What a binder needs on 4-carboxymuconolactone decarboxylase

The target is 4-carboxymuconolactone decarboxylase from Rhodobacterales: MSERMKQGMATRRRVLGNAHVDRAEAAKDGFDAPFQEMITEAAWGHVWSRGTITDRERSMLTIALLAGLGNDAELALHVRATANTGASREDVLEALMHVAIYAGVPRANHAIGIAKRTFEEMGAA
The starting antibody Fv, with heavy chain HC and light chain LC each numbered sequentially: VH: EVQLQQSGPELVKPGASVKMSCKASGYDFSKSYTHWVKQKPGQGLEWIGYIDNMEGEAKYNEKFKGKATLTSDKSSSTAYMELSSLTSEDSAVYYCARLSSESYWGQGTLVTVSA VL: DIVMTQSPATLSVTPGDRVSLSCRASQSVEKYLHWYRQKSHESPRLLIKYVSESMSGIPSRFSGSGSGSDFTLSINSVEPEDVGVYYCQNSKNFLITFGSGTKLEIK

Predicted complex (target, then binder):
């Protein structure tokens, strides 16, 4: 396993959690293995592993992009990931306020609904 | 009606392990976290950790890492806690709880560690 | 870790008294502060969430106030059924810490 792949896997586990990554790895097969390797190295090894900005800041950027693009499932996943990256509930709201300005109020309102449901599921009031 | 029904009391010997259950009803268990809380007789509440019933990821109070293992089974709407290498310090009531905008608690499982 | 300190440890009162229970956090928990009561041989019950939001069915004599790291639960006219142990609970960053508890008893 390359150094980049090792670093990418470690970062992926730190951000998304071991249980999530274990399920993704167990579901990997000959069809999607090249894609999963590429994403682990590129997204997690090359981008998320950089020290220029913090995991907290990367979470806020990712949440804003996913909300703006309307990717509900990945948005919920990354709202859950804030428990690991250190982005606060207020940080998530600030990111979604930017979505309201640059991607539209209805899109941001929908994403706020997802964030609220996700925080409720996480159970820490 | 939301309910969290916990397994019955356990009398166990030092060094053994015990696994207790928390069966949920009245809400979507798979879209929830189950929290676990310890209370020694006459003492306060101590958070052990949670299990994300959707993703299967557990998070622990550092004090309980290596002592407690949290799992859940979506198909039976049941969360589990296993306590290992039991000592008299582990004798307590253990609660499961859903700690969201509404707070729901199980009735508690009494664990007694006796030589 | 955020340490939650409650005072007093025990409060002995007469029915009708107004009481205040203090909860202090070692660092700001913002609005993520909640109050529970546990009666003898029962599970804890949530009274107040987010500092001041009363749960359904909680008598109006209970109120919460404070901000940041310094919080108060007030009971403006204590009744005999209010006996129990009161805990504050922090949930900032989805981590849970309970305070040491204040036991409320009737003289």
């Amino acid at each position: 396993m390359s150094e980049r792949m090792k670093q990418g896997m470690a970062t992926r586990r730190r951000v998304l959690g071991n249980a999530h990554v274990d399920r993704a790895e167990a579901a990997k097969d000959g069809f999607d293995a090249p894609f999963q390797e590429m994403i682990t190295e590129a997204a997690w090894g090359h981008v998320w592993s950089r020290g220029t900005i913090t995991d907290r800041e990367r979470s806020m950027l990712t949440i804003a992009l996913l909300a703006g693009l309307g990717n509900d499932a990945e948005l919920a996943l990354h709202v859950r990931a804030t428990a690991n990256t250190g982005a606060s509930r207020e940080d998530v709201l600030e990111a979604l306020m930017h979505v309201a300005i640059y991607a539209g109020v209805p899109r941001a309102n929908h994403a706020i609904g997802i964030a609220k449901r996700t925080f409720e599921e996480m159970g820490a009031a | 009606e939301v309910q969290l029904q916990q397994s019955g009391p356990e009398l166990v010997k030092p060094g053994a392990s015990v696994k207790m259950s928390c069966k949920a009803s009245g809400y979507d268990f798979s879209k929830s976290y189950t929290h676990w809380v310890k209370q020694k007789p006459g003492q306060g509440l101590e958070w052990i950790g949670y299990i994300d019933n959707m993703e299967g990821e557990a998070k622990y109070n550092e004090k309980f890492k290596g002592k407690a293992t949290l799992t859940s089974d979506k198909s039976s709407s049941t969360a589990y806690m296993e306590l290992s290498s039991l000592t008299s310090e582990d004798s307590a009531v253990y609660y499961c709880a859903r700690l969201s905008s509404e707070s729901y608690w199980g009735q508690g499982t009494l664990v007694t560690v006796s030589a | 870790d955020i340490v939650m300190t409650q005072s007093p440890a025990t409060l002995s009162v007469t029915p009708g008294d107004r009481v205040s229970l203090s909860c202090r956090a070692s660092q700001s928990v913002e609005k993520y502060l909640h109050w529970y009561r546990q009666k003898s041989h029962e599970s804890p019950r949530l009274l107040i969430k987010y500092v001041s939001e009363s749960m359904s069915g909680i008598p109006s004599r209970f109120s919460g106030s404070g901000s940041g790291s310094d919080f108060t639960l007030s009971i403006n006219s204590v009744e005999p059924e209010d006996v129990g142990v009161y805990y504050c609970q922090n949930s900032k960053n989805f981590l849970i810490t309970f305070g040491s508890g204040t036991k409320l008893e009737i003289k």
Every complex discussed here is a computer model, and every binding outcome is a prediction drawn from such models, not a measurement.

Problem: HC M54 lies in CDR-H2. The first variant makes one substitution, M54L, trading one hydrophobic side chain for another of similar size. What does it do?

Solution: Predicted affinity increases, and L54 joins the working design. M54 packs against target R80, and so does L54. The contacts therefore don't explain the gain. A plausible inference is that the branched, less flexible leucine suits this spot a little better.

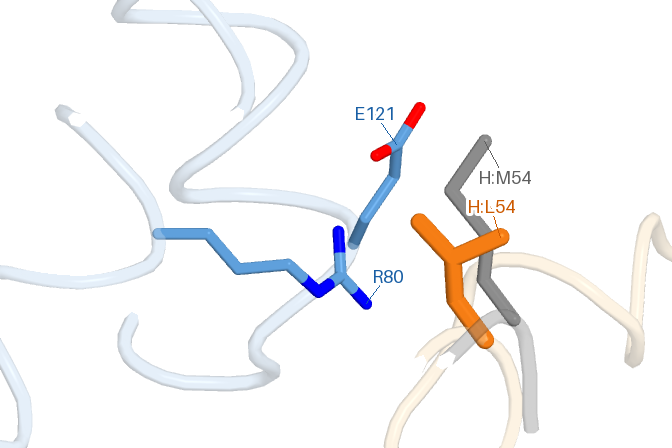
HC M54L beside target R80 and E121, with the old side chain in gray, the new one in orange and the target in blue. Each close-up shows one of several predicted models, with close polar atoms joined by dashes; some don't hold up in repeat predictions, and the text doesn't count them.

Problem: Two positions along the same loop is HC G56, which has no side chain. The substitution is G56D. Does a negative charge matter here?

Solution: Predicted binding is essentially unchanged, so the working design keeps G56. Both glycine and aspartate make only marginal contact with target A19 and R23. The new charge probably sits too loosely against R23 to count for much.

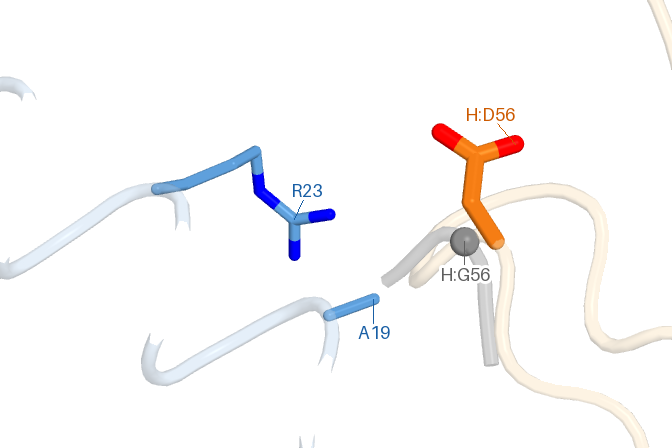
HC G56D beside target A19 and R23.

Problem: The next variant combines three substitutions: HC E57S in CDR-H2, HC S100R in CDR-H3 and LC Y32F in CDR-L1. Can the interface take all three?

Solution: The modelled interaction gets far weaker, and none of the three is kept. In the working design, E57 packs on target G17 and N18 and its side chain hydrogen-bonds to the backbone of N18 and A19. S100 hydrogen-bonds to E120, while Y32 packs on R89 and E90 and hydrogen-bonds to E90. The variant's placement is too uncertain to say what replaces these contacts. Lost polar contacts may contribute, since S57 is shorter than glutamate and F32 has no hydroxyl, but the blame can't be divided.

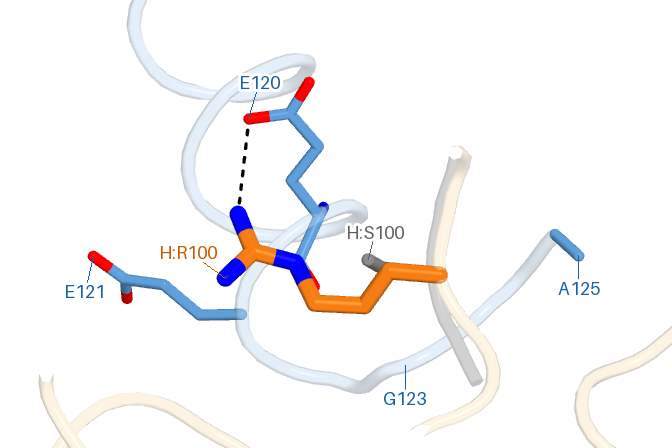
HC S100R beside target E120, E121, G123 and A125.

Problem: HC E55, also in CDR-H2, becomes asparagine in E55N. The side chain stays polar but gets shorter and loses its charge. Is that enough?

Solution: It is expected to hurt, and E55 stays. E55 forms a salt bridge with target R23, hydrogen-bonds to H20, and adds a hydrogen bond from its own backbone to R23. N55 only grazes L16, A19, H20 and R23. The likely reason is that a neutral side chain cannot pair with the positive R23.

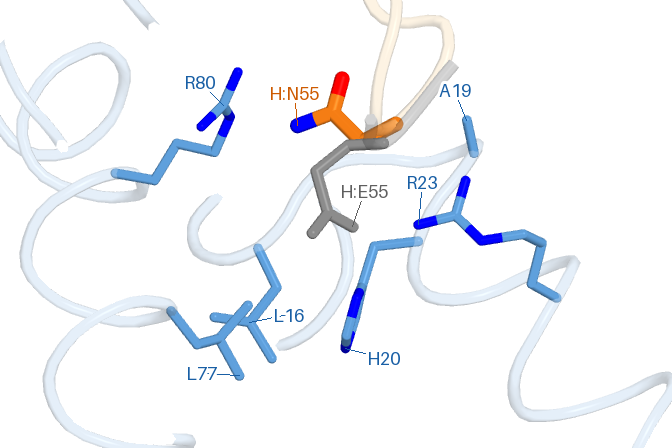
HC E55N beside target L16, A19, H20, R23, L77 and R80.

Problem: HC Y33 sits in CDR-H1. The substitution Y33W puts a larger aromatic ring in its place. Is there room for it?

Solution: Predicted binding is stronger, and W33 enters the working design alongside L54. Y33 packs on target M122; W33 packs on M122, A83 and A124, and the backbone-to-backbone hydrogen bond with E121 survives. Elsewhere, HC R98 gains a hydrogen bond to the backbone of E121, and LC F94 packs on T82. The broader ring probably helps by covering more of this largely nonpolar patch.

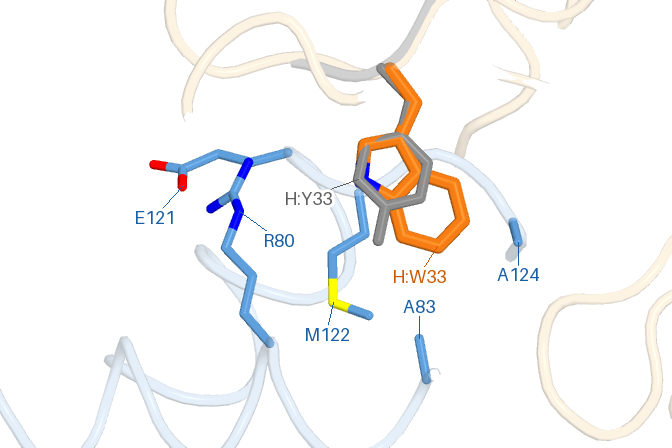
HC Y33W beside target R80, A83, E121, M122 and A124.

Problem: Another variant brings HC L54A together with two CDR-L1 substitutions, LC E30L and LC H34R. How do they fare as a group?

Solution: The modelled interaction gets weaker, and all three are dropped. A54 makes only slight contact with target R80, where L54 packs. On the light chain, E30 sits near the like-charged E90, while L30 packs on it; R34 packs on A125, which H34 scarcely meets. HC E55 loses its hydrogen bonds to H20 and R23 but gains contacts with A19, and the backbone bond of W33 moves from E121 to M122. Alanine's small size may be part of the cost, though this group cannot prove it.

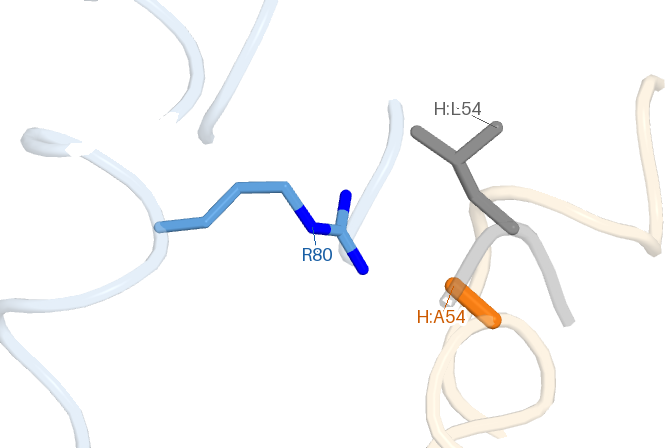
HC L54A beside target R80.

Problem: HC S100, in CDR-H3, is changed alone in S100H. Is a larger side chain that can still hydrogen-bond an improvement?

Solution: Predicted affinity decreases sharply, and serine stays. H100 keeps the hydrogen bond and packing with target E120 and even adds packing on G123. Meanwhile HC R98 loses its hydrogen bonds to the backbone of E120 and E121. The imidazole is perhaps too bulky here, disturbing its neighbour.

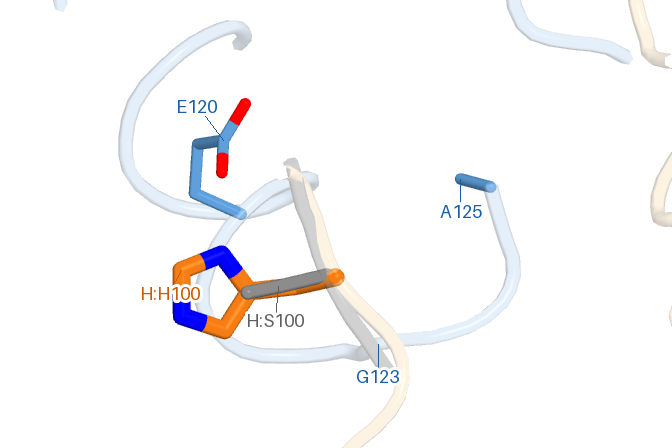
HC S100H beside target E120, G123 and A125.

Problem: LC N93 is in CDR-L3. The substitution N93Y offers a large aromatic side chain. Does it find a useful partner?

Solution: It finds one, yet predicted binding is far weaker, and N93 remains. N93 hardly meets target G86, whereas Y93 packs on S88. At the same time HC E57 loses its packing on N18, and HC R98 loses its hydrogen bonds to the backbone of E120 and E121. The bulk of tyrosine may shift the binder slightly, costing more than the new contact returns.

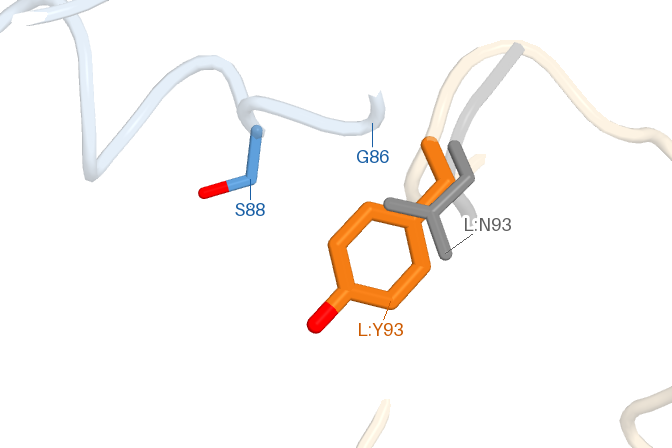
LC N93Y beside target G86 and S88.

Problem: G56D returns, this time with two CDR-H3 substitutions, HC L99H and HC S100Q. What happens to the loop?

Solution: The group is expected to hurt badly, and the working design stands. D56 again makes only marginal contact. L99 shares a backbone-to-backbone hydrogen bond with target A124; H99 instead uses its side chain to bond to the backbone of G123. Q100 packs on G123 but gives up the hydrogen bond to E120. R98 loses both of its backbone partners, and S101 one of its bonds to E120, though LC Y50 gains a bond to the backbone of A124. Larger, more polar side chains seem to suit this loop poorly, but H99 and Q100 can't be judged separately.

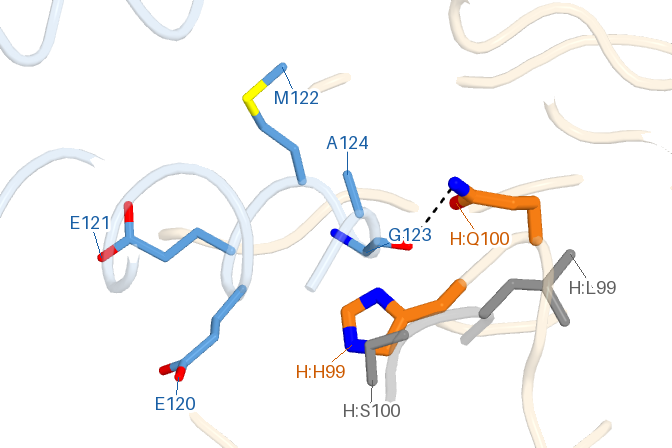
HC L99H and S100Q beside target E120, E121, M122, G123 and A124, with the old binder laid onto the new pose.

Problem: L54A, seen earlier in a group, is made on its own. Is the alanine harmful by itself?

Solution: Yes, by prediction: the modelled interaction gets far weaker, and L54 stays. The packing on target R80 shrinks to a light touch, and HC K59 loses its hydrogen bond to the backbone of A83. Alanine is probably too small to cover the side chain of R80.

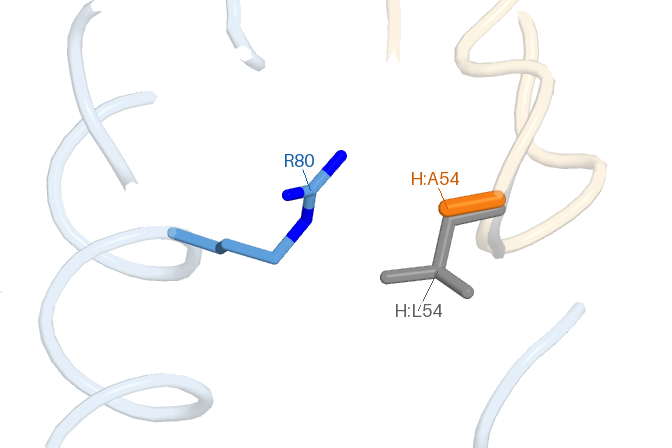
HC L54A, as a single substitution, beside target R80.

Problem: Three heavy-chain substitutions come together: E55Q and G56A in CDR-H2, and L99D in CDR-H3. Can the interface absorb them?

Solution: Predicted binding drops a long way, and none is adopted. E55 holds target R23 and H20, and L99 shares its backbone bond with A124, but the variant has no reliable placement to compare. Q55, like N55 before it, lacks the charge to pair with R23, a likely contributor. The share owed to A56 or D99 is unknown.

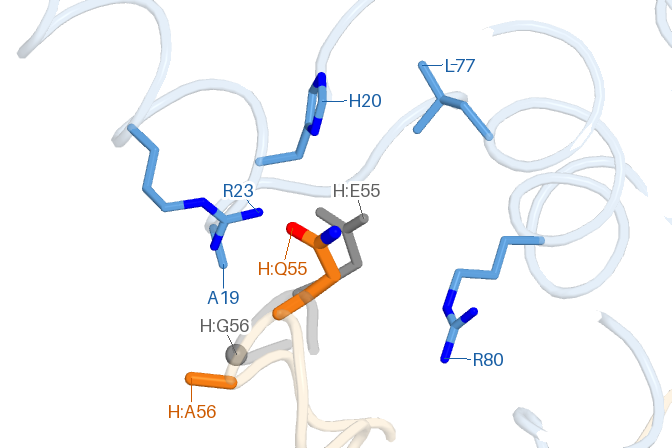
HC E55Q and G56A beside target A19, H20, R23, L77 and R80, with the variant laid onto the earlier design's pose.

Problem: The next group is HC S101V in CDR-H3, LC K31L in CDR-L1 and LC F94Y in CDR-L3. Which contacts are at stake?

Solution: Predicted affinity falls steeply, and all three are rejected. S101 hydrogen-bonds to target E120 through both backbone and side chain; V101 merely packs on it. K31 has a salt bridge with E90, and L31 has no lasting contact. Y94 keeps the packing on A83, M122 and A124 but loses T82 and F119. Replacing polar or charged partners of two acidic residues with hydrophobic ones is a reasonable explanation, though no single substitution can be blamed.

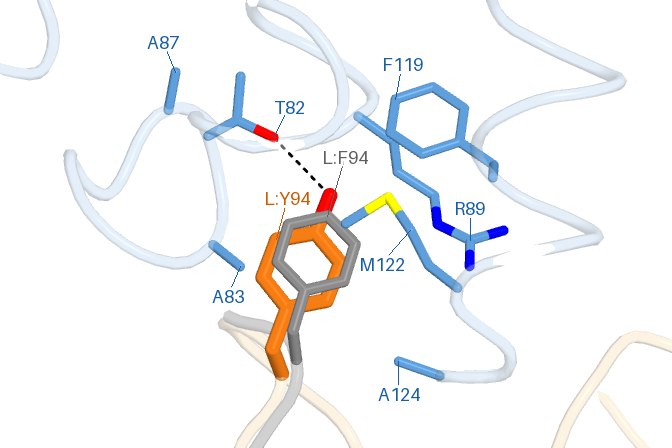
LC F94Y beside target T82, A83, A87, R89, F119, M122 and A124.

Problem: Three light-chain substitutions arrive at once: E30R and Y32E in CDR-L1, and L95R in CDR-L3. Two add positive charge and one adds negative. What is the net effect?

Solution: Predicted binding is stronger, and all three join the working design. E30 sits near the like-charged target E90; R30 forms a salt bridge with it. Y32 gives up its contacts with R89 and E90, and E32 has no steady contact, nor does residue 95 before or after. HC H35 and L99 gain packing on A124, and LC Q89 bonds to its backbone, while HC K59 and R98 lose bonds to the target's backbone. Replacing repulsion with attraction at position 30 is the likeliest help, but it isn't isolated.

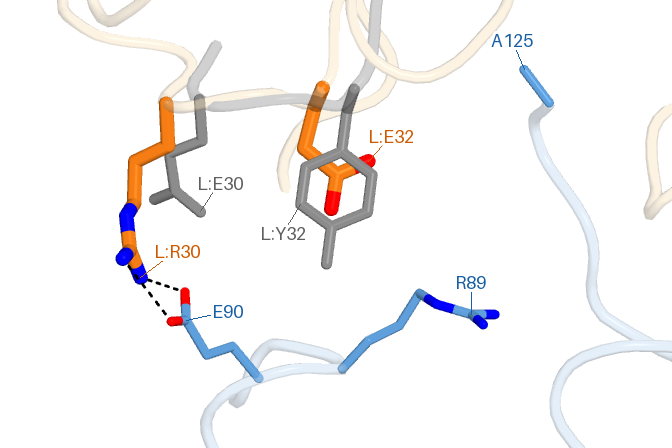
LC E30R and Y32E beside target R89, E90 and A125.

Problem: Now HC S32F in CDR-H1 is combined with G56D and S100G. One side chain grows, one appears and one vanishes. Does the balance favor the variant?

Solution: It does: the modelled interaction gets stronger, and all three are carried forward. S32 hardly meets target E121, whereas F32 packs on E120 and E121. D56 stays marginal. G100 loses serine's hydrogen bond to E120 and only lightly touches the residues around it. L99 exchanges its backbone bond with A124 for packing on A125, and LC Y36 gains a hydrogen bond to the backbone of A125. K31 loses a backbone bond to R80, and E57 its packing on N18. The added aromatic surface of F32 may help, but its effect can't be separated from that of G100.

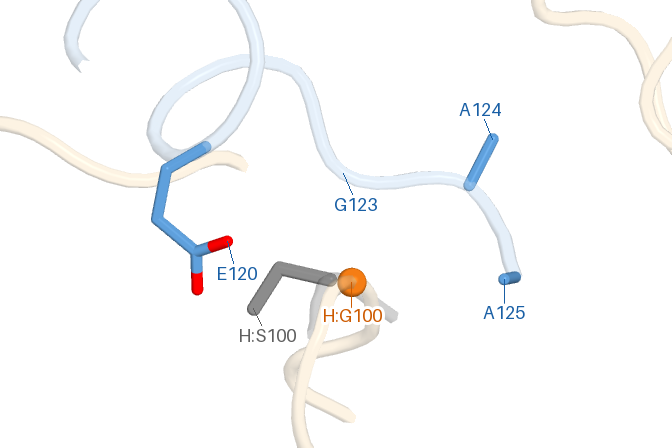
HC S100G beside target E120, G123, A124 and A125.

Problem: LC S91, in CDR-L3, becomes proline in S91P. Does the rigid ring fit?

Solution: Predicted binding is far weaker, and S91 stays. S91 packs on target A124, while P91 only skims G123 and A124. LC Q89 also loses its packing on A125, even as R30 regains a salt bridge with E90 and F94 packs on T82. Proline's rigidity may disturb the loop.

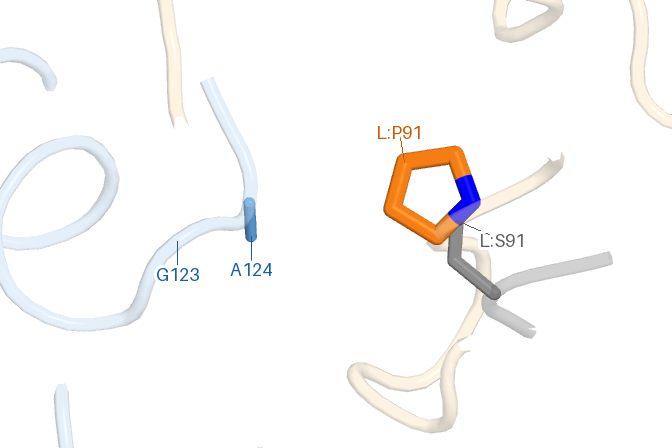
LC S91P beside target G123 and A124.

Problem: LC E32 lies near target E90, a like charge. The substitution E32R reverses it. Does that repair the mismatch?

Solution: It is expected to hurt severely, so E32 is retained. R32 does gain a salt bridge with E90, packing on R89 and a hydrogen bond to the backbone of A125. But it also brings a positive charge close to R89, and HC H35 and L99 lose contacts with G123 and A124. That new like-charge pair is one plausible cost.

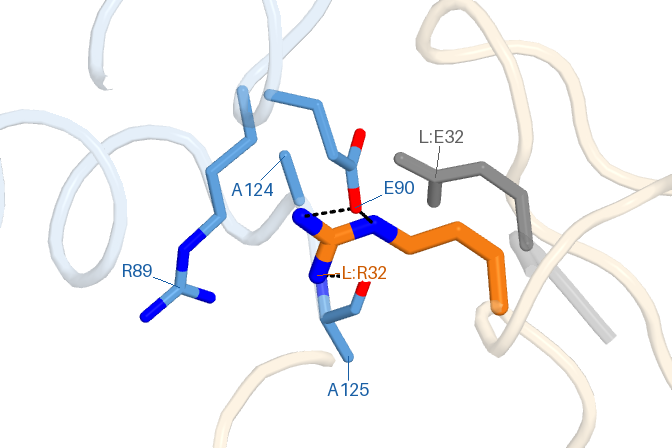
LC E32R beside target R89, E90, A124 and A125.

The best design overall is therefore the one carrying HC S32F, Y33W, M54L, G56D and S100G with LC E30R, Y32E and L95R. Its predicted binding is far stronger than that of the starting antibody: VH: EVQLQQSGPELVKPGASVKMSCKASGYDFSKFWTHWVKQKPGQGLEWIGYIDNLEDEAKYNEKFKGKATLTSDKSSSTAYMELSSLTSEDSAVYYCARLGSESYWGQGTLVTVSA VL: DIVMTQSPATLSVTPGDRVSLSCRASQSVRKELHWYRQKSHESPRLLIKYVSESMSGIPSRFSGSGSGSDFTLSINSVEPEDVGVYYCQNSKNFRITFGSGTKLEIK

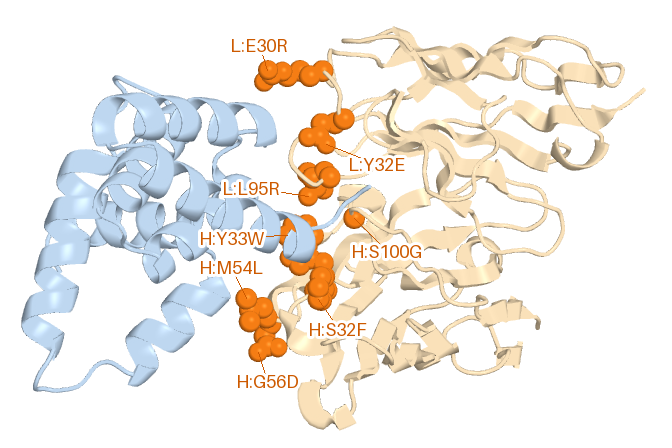
The whole final complex, with the target in pale blue, the binder in pale orange and the side chains that differ from the start as orange spheres.

What does this target want from a binder? The predictions favor broad hydrophobic contact in the heavy chain: tryptophan at HC 33 against A83 and M122, and leucine at HC 54 against R80, where alanine is too little. Phenylalanine at HC 32 is promising against E120 and E121, though it was never tested alone.

They also favor matching charge. HC E55 should stay acidic to pair with R23; asparagine is predicted to be worse, and glutamine appears only in a failed group. In the final model, HC D52 pairs with R80 and HC R98 with E120. At LC 30, arginine is a reasonable choice facing E90, but its benefit is unproven and its salt bridge isn't steady in the final model. At LC 32, glutamate is acceptable and arginine is best avoided, despite the nearby E90.

Near the target's C-terminal end, keep CDR-H3 compact. Histidine at HC 100 is predicted to do great harm, arginine and glutamine appear only in failed groups, and glycine appears in a successful one. HC S101 is worth keeping for its bonds to E120, and HC L99 for its packing on A124 and A125, though their replacements were tested only in groups. In CDR-L3, keep LC S91 and N93, avoiding proline at the first and tyrosine at the second, and prefer phenylalanine at LC 94, with the same caution about grouped evidence. HC 56 tolerates aspartate without clear gain.

Finally, a new contact is not a gain in itself: H100, Y93 and R32 each add one, and each is predicted to weaken binding.